Fitting a helical minibinder to a winged helix-turn-helix protein

A surface that mixes small nonpolar patches with charged side chains and exposed backbone poses a chemical problem: a binder must cover the greasy parts while offering partners to the polar groups it takes out of water. Such a site lay on the target here, a winged helix-turn-helix domain-containing protein from Snodgrassella. All structures and changes in binding below came from computation, not experiment.

Target sequence: MPGTSYATQRSFILQRLREHPHSTLELRALGICSPAPRINELRNQGYVIETTRRHEYDSAGVVHSIAVYTLLTNTHKQND

Starting binder, 81 residues: DELLTMDELRDLFWKRLGKAYERAKKKSKKTRKIARKLMVKATFDFWEFYDKNKGKLISSSEAERVLRRIFRRVERVLDNN

This is the structural model for those sequences.
Amino acid sequence: MPGTSYATQRSFILQRLREHPHSTLELRALGICSPAPRINELRNQGYVIETTRRHEYDSAGVVHSIAVYTLLTNTHKQND
Amino acid sequence: DELLTMDELRDLFWKRLGKAYERAKKKSKKTRKIARKLMVKATFDFWEFYDKNKGKLISSSEAERVLRRIFRRVERVLDNN
């Protein structure tokens, strides 16, 4: 989502997390270049988002620890 | 017995998750940590059920049974601590 405001990115992330959990890689693939700062901003706004880790191997066999975000509070829509 | 959409079931899931979260806030740090991990699991379990049953209707009785099953471990931890 190049050229998109941080507020718009936060609303998009909430919409996705309302449906099901997402990894940082999934959010990046959807156009959110830096998910972690947007998650921190959402946490500061009062949303409860739990981070868990899963491990994935790349094509070279190197293991990566991937952040997965899960929303734990009631969802509500953001007007951005 | 009312029929619910999967989206209406999701609304009930969020309501029950929110209640569990508020209960967990009142518990010890150890119990809160366990409960929050189980809430993450409940969310994954619900998503799996939702995706498998997309487009179907569910009775309110079955909806309650499904949510009770998904939240069993969360609510047991909160009930017993």
């Amino acid at each position: 989502m190049p050229g998109t405001s941080y507020a718009t990115q936060r609303s998009f992330i909430l919409q996705r997390l309302r449906e099901h959990p997402h990894s940082t890689l999934e959010l990046r693939a959807l156009g959110i270049c830096s998910p972690a700062p947007r998650i921190n901003e959402l946490r500061n706004q009062g949303y409860v988002i739990e981070t868990t880790r899963r491990h994935e191997y790349d094509s070279a066999g190197v293991v990566h620890s991937i952040a997965v975000y899960t929303l734990l509070t009631n969802t509500h829509k953001q007007n951005d | 017995d009312e029929l619910l959409t999967m989206d209406e079931l999701r609304d009930l899931f969020w309501k029950r998750l929110g209640k569990a979260y508020e209960r967990a806030k009142k518990k010890s740090k150890k119990t809160r940590k366990i409960a929050r991990k189980l809430m993450v699991k409940a969310t994954f379990d619900f998503w799996e059920f939702y995706d498998k049953n997309k487009g179907k209707l569910i009775s309110s009785s079955e909806a309650e049974r499904v949510l009770r099953r998904i939240f069993r471990r969360v609510e047991r931890v909160l009930d017993n601590n």

In the starting model, the binder's first helix placed Trp14, Leu17 and Tyr21 around the target's Leu71 to Asn74 segment, with Trp14 also reaching the target's Arg18. The second helix set Arg36, Met39, Val40, Thr43, Phe44 and Trp47 across the target's strands and its His20 loop. Each variant carried two replacements in the binder and was compared with the baseline, the best design up to that point.

With Thr43Ile and Phe44Leu, predicted affinity fell sharply. Both original residues had rested on the target's Pro21, and Thr43 also on its Thr70. The variant could not be placed reliably, so neither the lost hydroxyl nor the lost aromatic ring could be singled out.

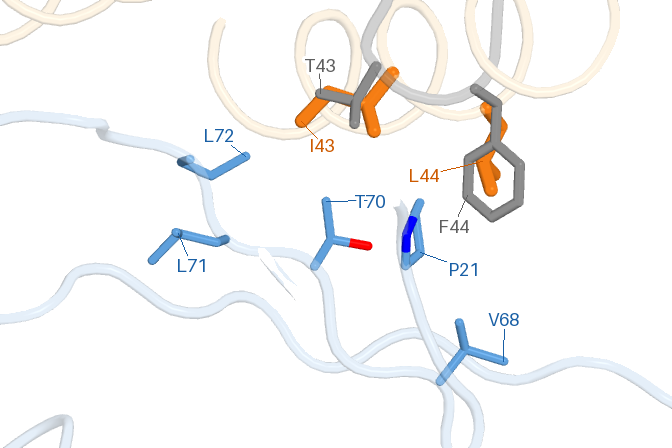
Thr43Ile and Phe44Leu near the target's Pro21 and Thr70, with old side chains gray, new ones orange and target residues blue. Only one of the repeated predictions is pictured each time, with dashes for its possible hydrogen bonds; the text follows the consensus of the predictions, so the two can differ.

Arg10Tyr with Tyr21Phe ranked worse than the baseline. In the first helix, Arg10 had only grazed the target's Arg18 and Glu19, whereas Tyr10 hydrogen-bonded to the Arg18 backbone. Phe21 kept the target's Val48 but lost its Thr73, and Phe44 gained contact with its Val68. That loss or the missing positive charge may have outweighed the gains.

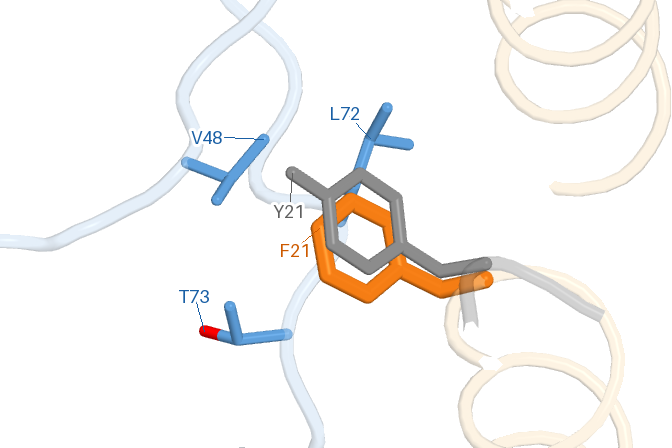
Tyr21Phe beside the target's Val48, Leu72 and Thr73.

The predicted effect of Met39Ala and Val40Ile was strongly negative. Met39 had covered the target's Leu72, while Val40 sat against its Glu50, Thr52 and Thr70. No dependable binding arrangement emerged. Alanine might have left a gap, or isoleucine might have crowded the strands.

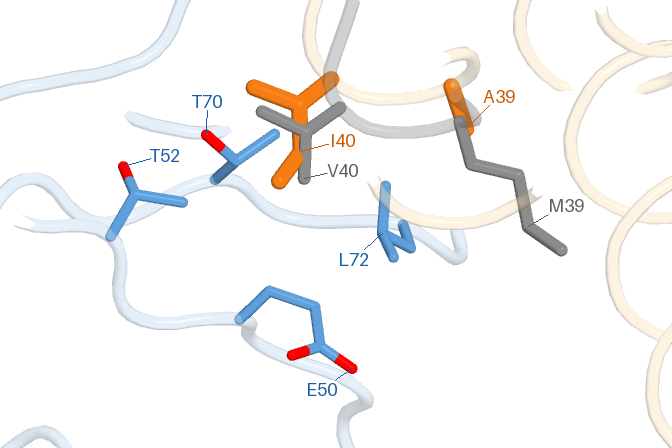
Met39Ala and Val40Ile with the target's Glu50, Thr52, Thr70 and Leu72.

Trp14Tyr and Arg36Lys together scored below the baseline. Trp14 had spread over the target's Arg18 and Leu71 to Asn74, hydrogen-bonding to the Arg18 backbone, and Arg36 had formed a salt bridge with the target's Glu50. The variant's position was uncertain. Even conservative replacements alter geometry: tyrosine covers less area, and lysine lacks arginine's flat, forked tip.

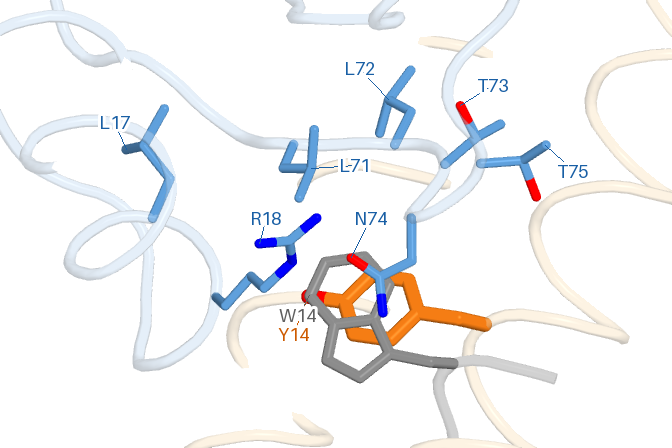
Trp14Tyr near the target's Arg18 and Leu71 to Thr75.

Combining Arg10Glu with Met39Ile was predicted to be very harmful, and left no trustworthy model of the complex. A negative charge near the target's Glu19 could have been repelled, while branched isoleucine may have reached the target's Leu72 less easily than flexible methionine.

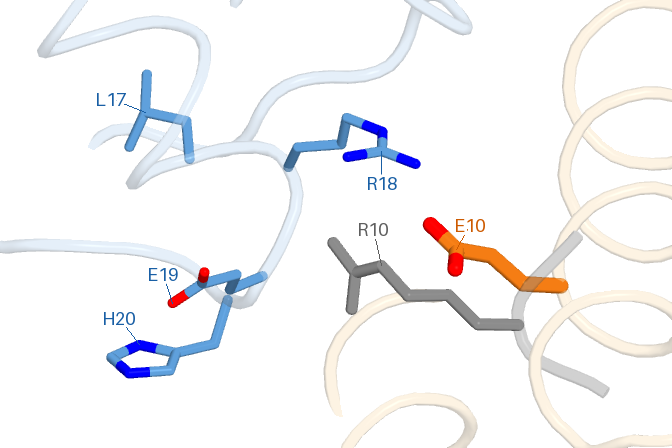
Arg10Glu beside the target's Arg18, Glu19 and His20.

Predicted affinity rose with Lys15Ser and Gly18Asn. Neither first-helix position had made lasting contact before, and Ser15 still made none. Asn18, however, lay against the target's Thr73 and hydrogen-bonded to both the backbone and side chain of its Asn74. An amide can donate and accept hydrogen bonds, which suits a polar loop, so Asn18 was the likelier contributor, although it was not tested alone. This variant became the baseline.

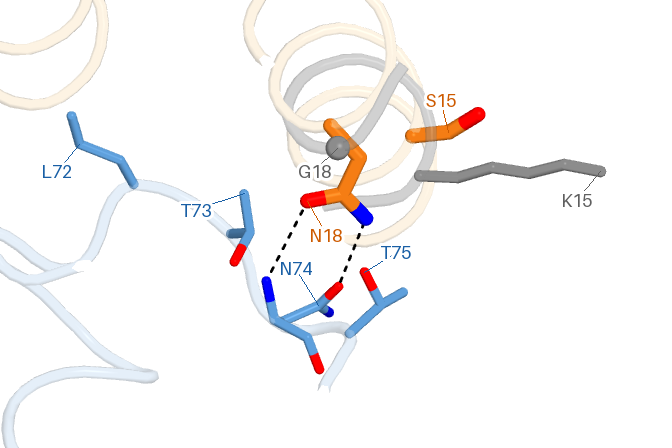
Lys15Ser and Gly18Asn, with the target's Leu72 to Thr75.

Leu17Glu paired with Val40Leu ranked far worse. The binder's Leu17 had made nonpolar contact with the target's Leu72, a poor neighbor for a carboxylate, and leucine at position 40 added bulk facing the strands. Either could explain why the variant found no convincing placement.

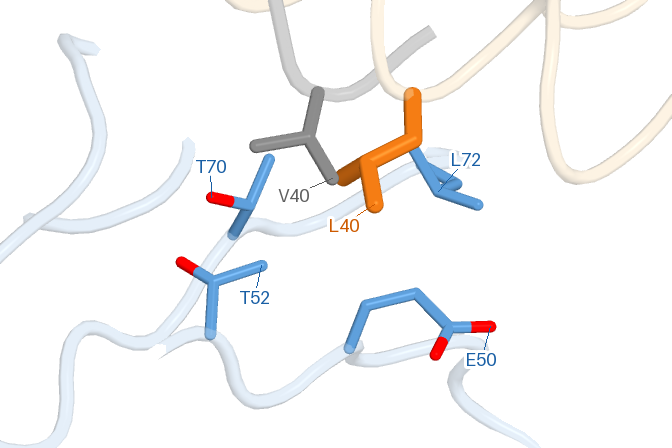
Val40Leu facing the target's Glu50, Thr52, Thr70 and Leu72.

For Trp14Leu and Trp47Tyr, the predicted effect was again strongly negative. In this baseline, Trp47 both touched and hydrogen-bonded to the target's His20, while Trp14 spanned the target's Arg18 and the loop around its Thr73. Shrinking both large rings probably removed too much contact surface, though the resulting model was too uncertain to show it.

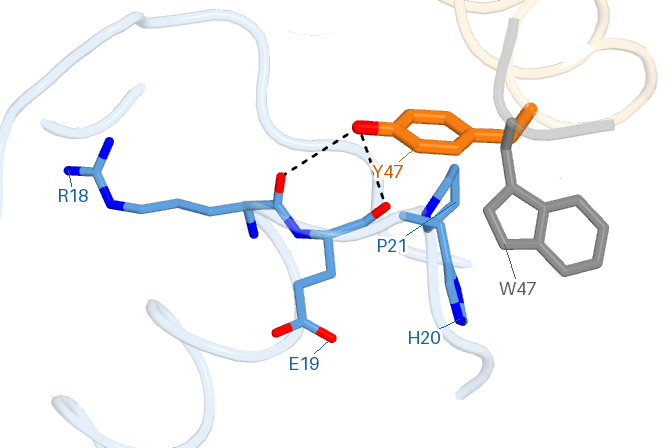
Trp47Tyr near the target's Arg18 to Pro21.

Asn18Gln with Tyr21Trp was predicted to be harmless, ranking about level with the baseline. The longer Gln18 still touched the target's Thr73 but lost the hydrogen bonds to its Asn74. Trp21 preserved tyrosine's contacts with the target's Val48 and Thr73, and Met39 settled more closely on its Leu72. Packing may have offset the lost bonds. The baseline was kept.

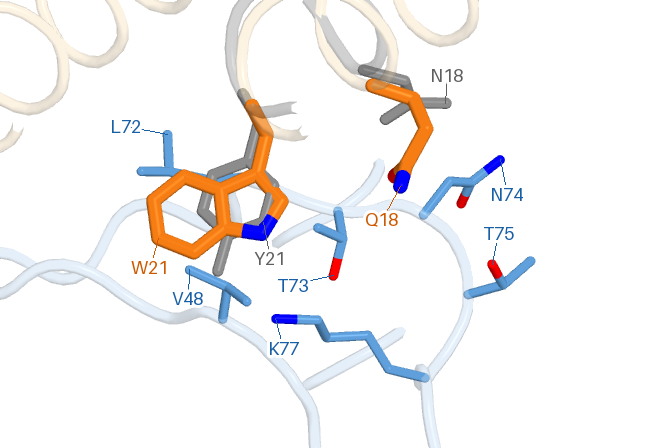
Asn18Gln and Tyr21Trp with the target's Val48, Thr73 and Asn74.

The variant carrying Trp14Gln and Arg36His scored far below the baseline and had no reliable docked position. Glutamine lacks the broad face of tryptophan. Histidine, shorter than arginine and mostly uncharged, seemed unlikely to maintain the salt bridge to the target's Glu50 or the contact Arg36 now made with its Leu72.

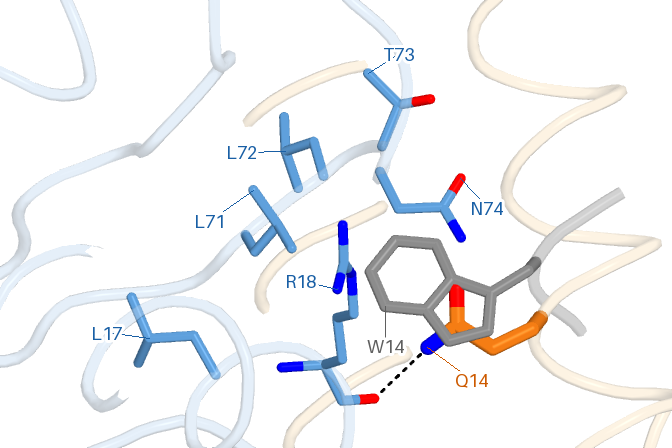
Trp14Gln near the target's Arg18 and Leu71 to Asn74.

Met39Asn and Phe44Ile brought a steep fall in predicted affinity. Met39 only brushed the target's Leu72 in the baseline, while Phe44 covered its Pro21 and Val68. With no credible complex to inspect, the candidate causes were a polar amide beside leucine and the loss of a ring against proline.

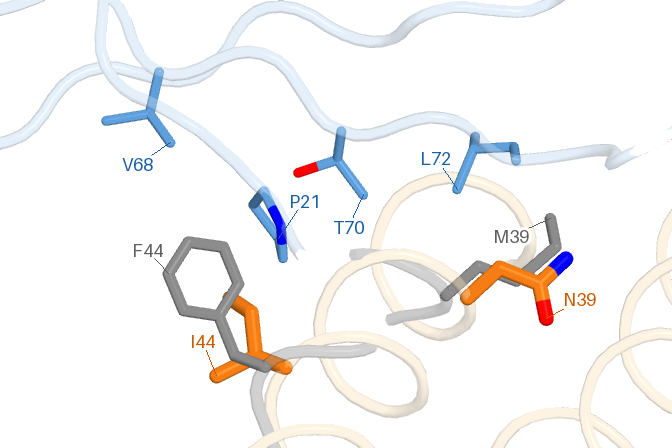
Met39Asn and Phe44Ile with the target's Pro21, Val68, Thr70 and Leu72.

Trp14Tyr, this time with Trp47Thr, ranked worse. Tyr14 hydrogen-bonded to the backbone of the target's Arg18, but of tryptophan's packing partners it retained only Asn74. Thr47 touched the target's His20 without hydrogen-bonding to it. The binder's Asn18 also lost its bonds to Asn74, and Tyr21 lost the target's Thr73, suggesting that the smaller side chains loosened neighboring contacts too.

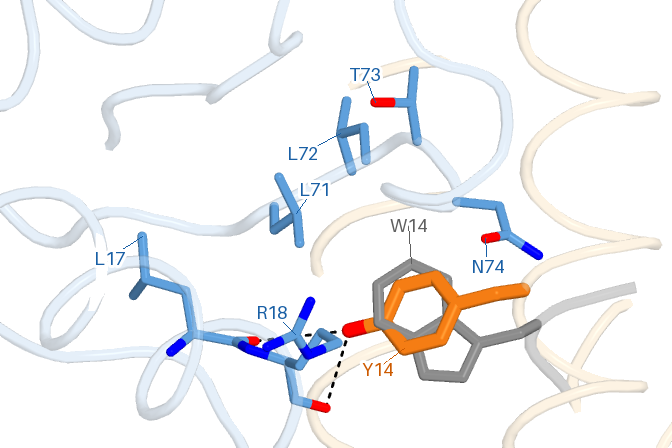
Trp14Tyr alongside the target's Leu17, Arg18 and Leu71 to Asn74.

With Glu2Lys and Tyr50Ile, the predicted effect was strongly positive. Neither position 2, in the binder's opening loop, nor position 50, in its second helix, held a persistent target contact before or after. Trp14 regained contact with the target's Leu72, but that hardly explained so large a gain. An effect on the binder's own fold or charge was possible. Both replacements entered the baseline.

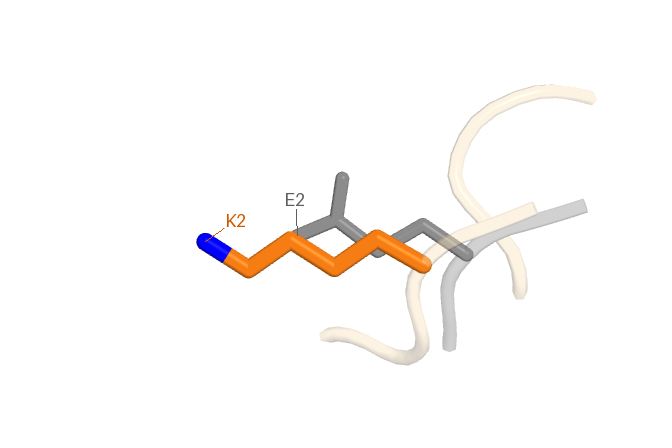
Glu2Lys, with no target residue near enough to be drawn.

Arg36Gln plus Val40Met was predicted to be very harmful. Neutral glutamine could not form a salt bridge with the target's Glu50, and methionine was much longer than the valine that had fitted against Glu50 and the target's Thr70. The placement was doubtful, so both explanations remained inferences.

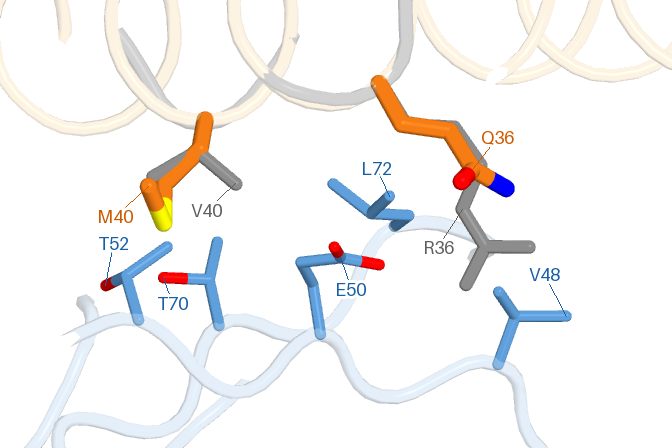
Arg36Gln and Val40Met, laid onto the earlier design's pose, near the target's Glu50, Thr70 and Leu72.

Predicted affinity fell with Arg36Tyr and Phe44Tyr. Tyr36 still lay against the target's Glu50 and Leu72, and Tyr44 against its Pro21, but the salt bridge was gone. Because the packing partners survived, the missing charge pair was a plausible cause, although the new hydroxyl at position 44 could also have had a cost.

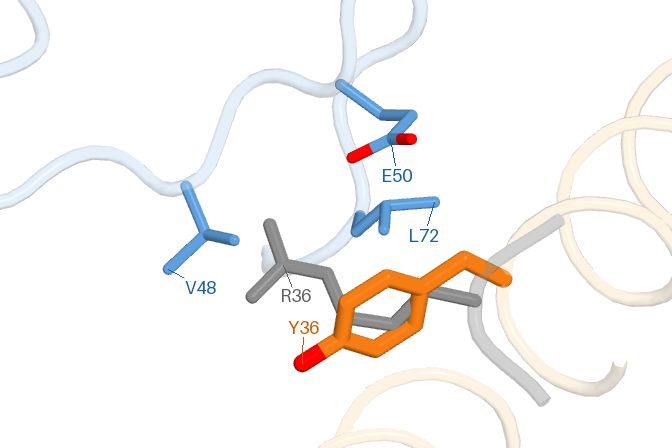
Arg36Tyr beside the target's Val48, Glu50 and Leu72.

Trp14Gln with Met39Pro ranked far worse, without a well-defined complex. Besides giving up the tryptophan's wide footprint, this variant put proline within the second helix. Proline cannot donate a backbone hydrogen bond and may have distorted that helix, however little Met39 had touched the target's Leu72.

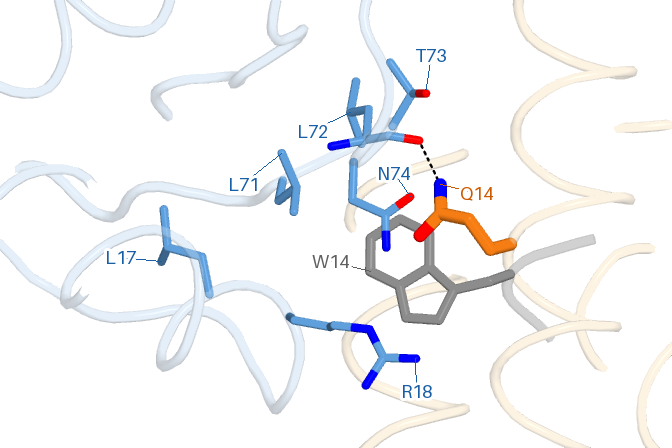
Trp14Gln with the target's Arg18 and Leu71 to Asn74.

Glu8Gln and Ser15Glu scored above the baseline. Both lay in the first helix and made no stable target contact in either design, so the contacts did not explain the gain. Glutamate generally favors a helix more than serine does, which may have helped. Both replacements were carried forward.

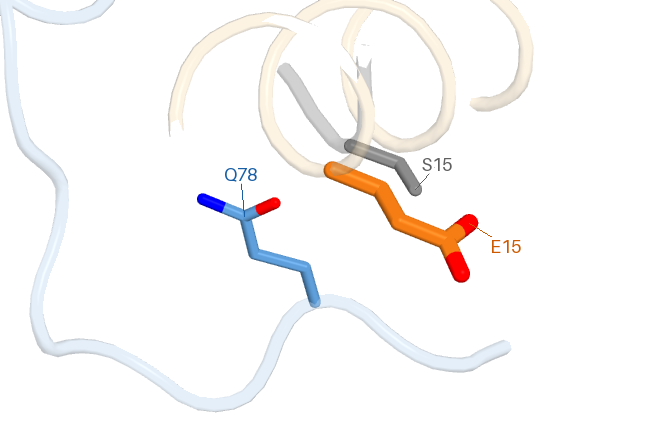
Ser15Glu with the target's Gln78.

The pairing of Leu17Asn and Phe44His was predicted to be very harmful. Asn17 traded packing on the target's Leu72 for a hydrogen bond to that residue's backbone. His44 stayed on the target's Pro21 and added a hydrogen bond to its Thr70. Polar groups must shed water to form such bonds, and these apparently did not repay the loss of nonpolar surface.

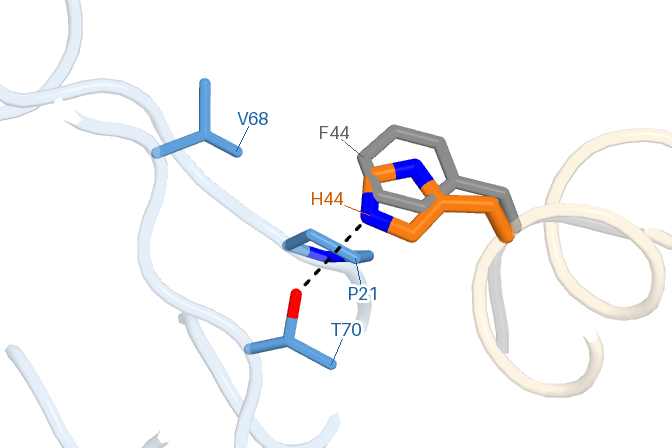
Phe44His near the target's Pro21, Val68 and Thr70.

Arg10Asn with Val40Asn scored far below the baseline. By now Arg10 formed a salt bridge with the target's Glu19, whereas Asn10 merely grazed the target's Arg18. Asn40 touched and hydrogen-bonded to the target's Thr70, but both it and Arg36 lost their packing against its Glu50. The new bond seemed poor compensation for a charge pair and close packing.

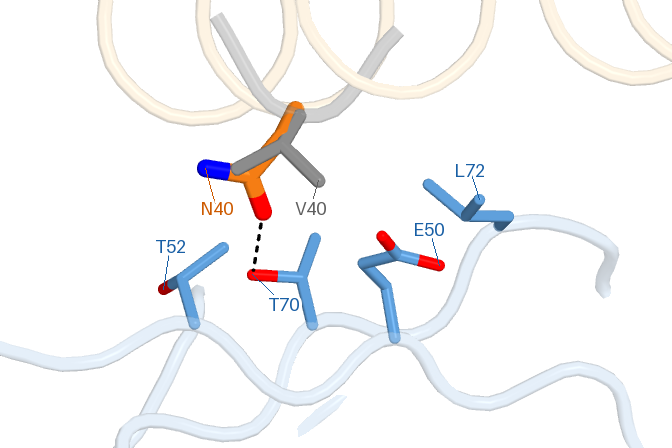
Val40Asn facing the target's Glu50, Thr52, Thr70 and Leu72.

The best design overall carried Glu2Lys, Glu8Gln, Lys15Glu (by way of serine), Gly18Asn and Tyr50Ile. It ranked far better than the start, with a confidently predicted interface. Of the changed residues, only Asn18 contacted the target, through a hydrogen bond to the Asn74 backbone.

Final binder: DKLLTMDQLRDLFWERLNKAYERAKKKSKKTRKIARKLMVKATFDFWEFIDKNKGKLISSSEAERVLRRIFRRVERVLDNN

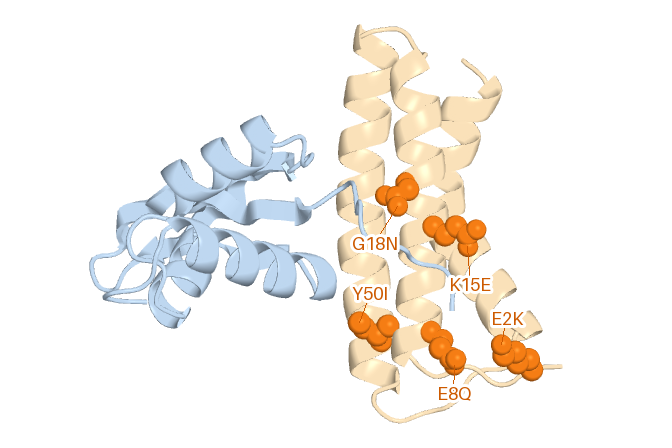
The final complex, with the target pale blue, the binder pale orange and side chains that differ from the start as orange spheres.

Because replacements came in pairs, the preferences at single positions remained inferences. On the first helix, the predictions favored a broad Trp14 bridging the target's Arg18 and its Leu71 to Asn74 segment, a nonpolar Leu17 on its Leu72, and an amide at position 18 beside its loop. Position 21 appeared to accept tyrosine or tryptophan against the target's Val48 and Thr73. On the second helix, they favored Met39 near the target's Leu72, compact Val40 and Thr43 against its Thr70, and the rings of Phe44 and Trp47 at its Pro21 and His20. The binder's Arg10 and Arg36 supplied positive charges for the target's Glu19 and Glu50.

The predictions argued against shrinking the tryptophans, enlarging position 40, removing either arginine, putting proline in a contact helix, or exchanging nonpolar packing for polar groups, even ones that form hydrogen bonds. They favored keeping the existing contact residues and seeking gains at the edge of the interface and beyond it.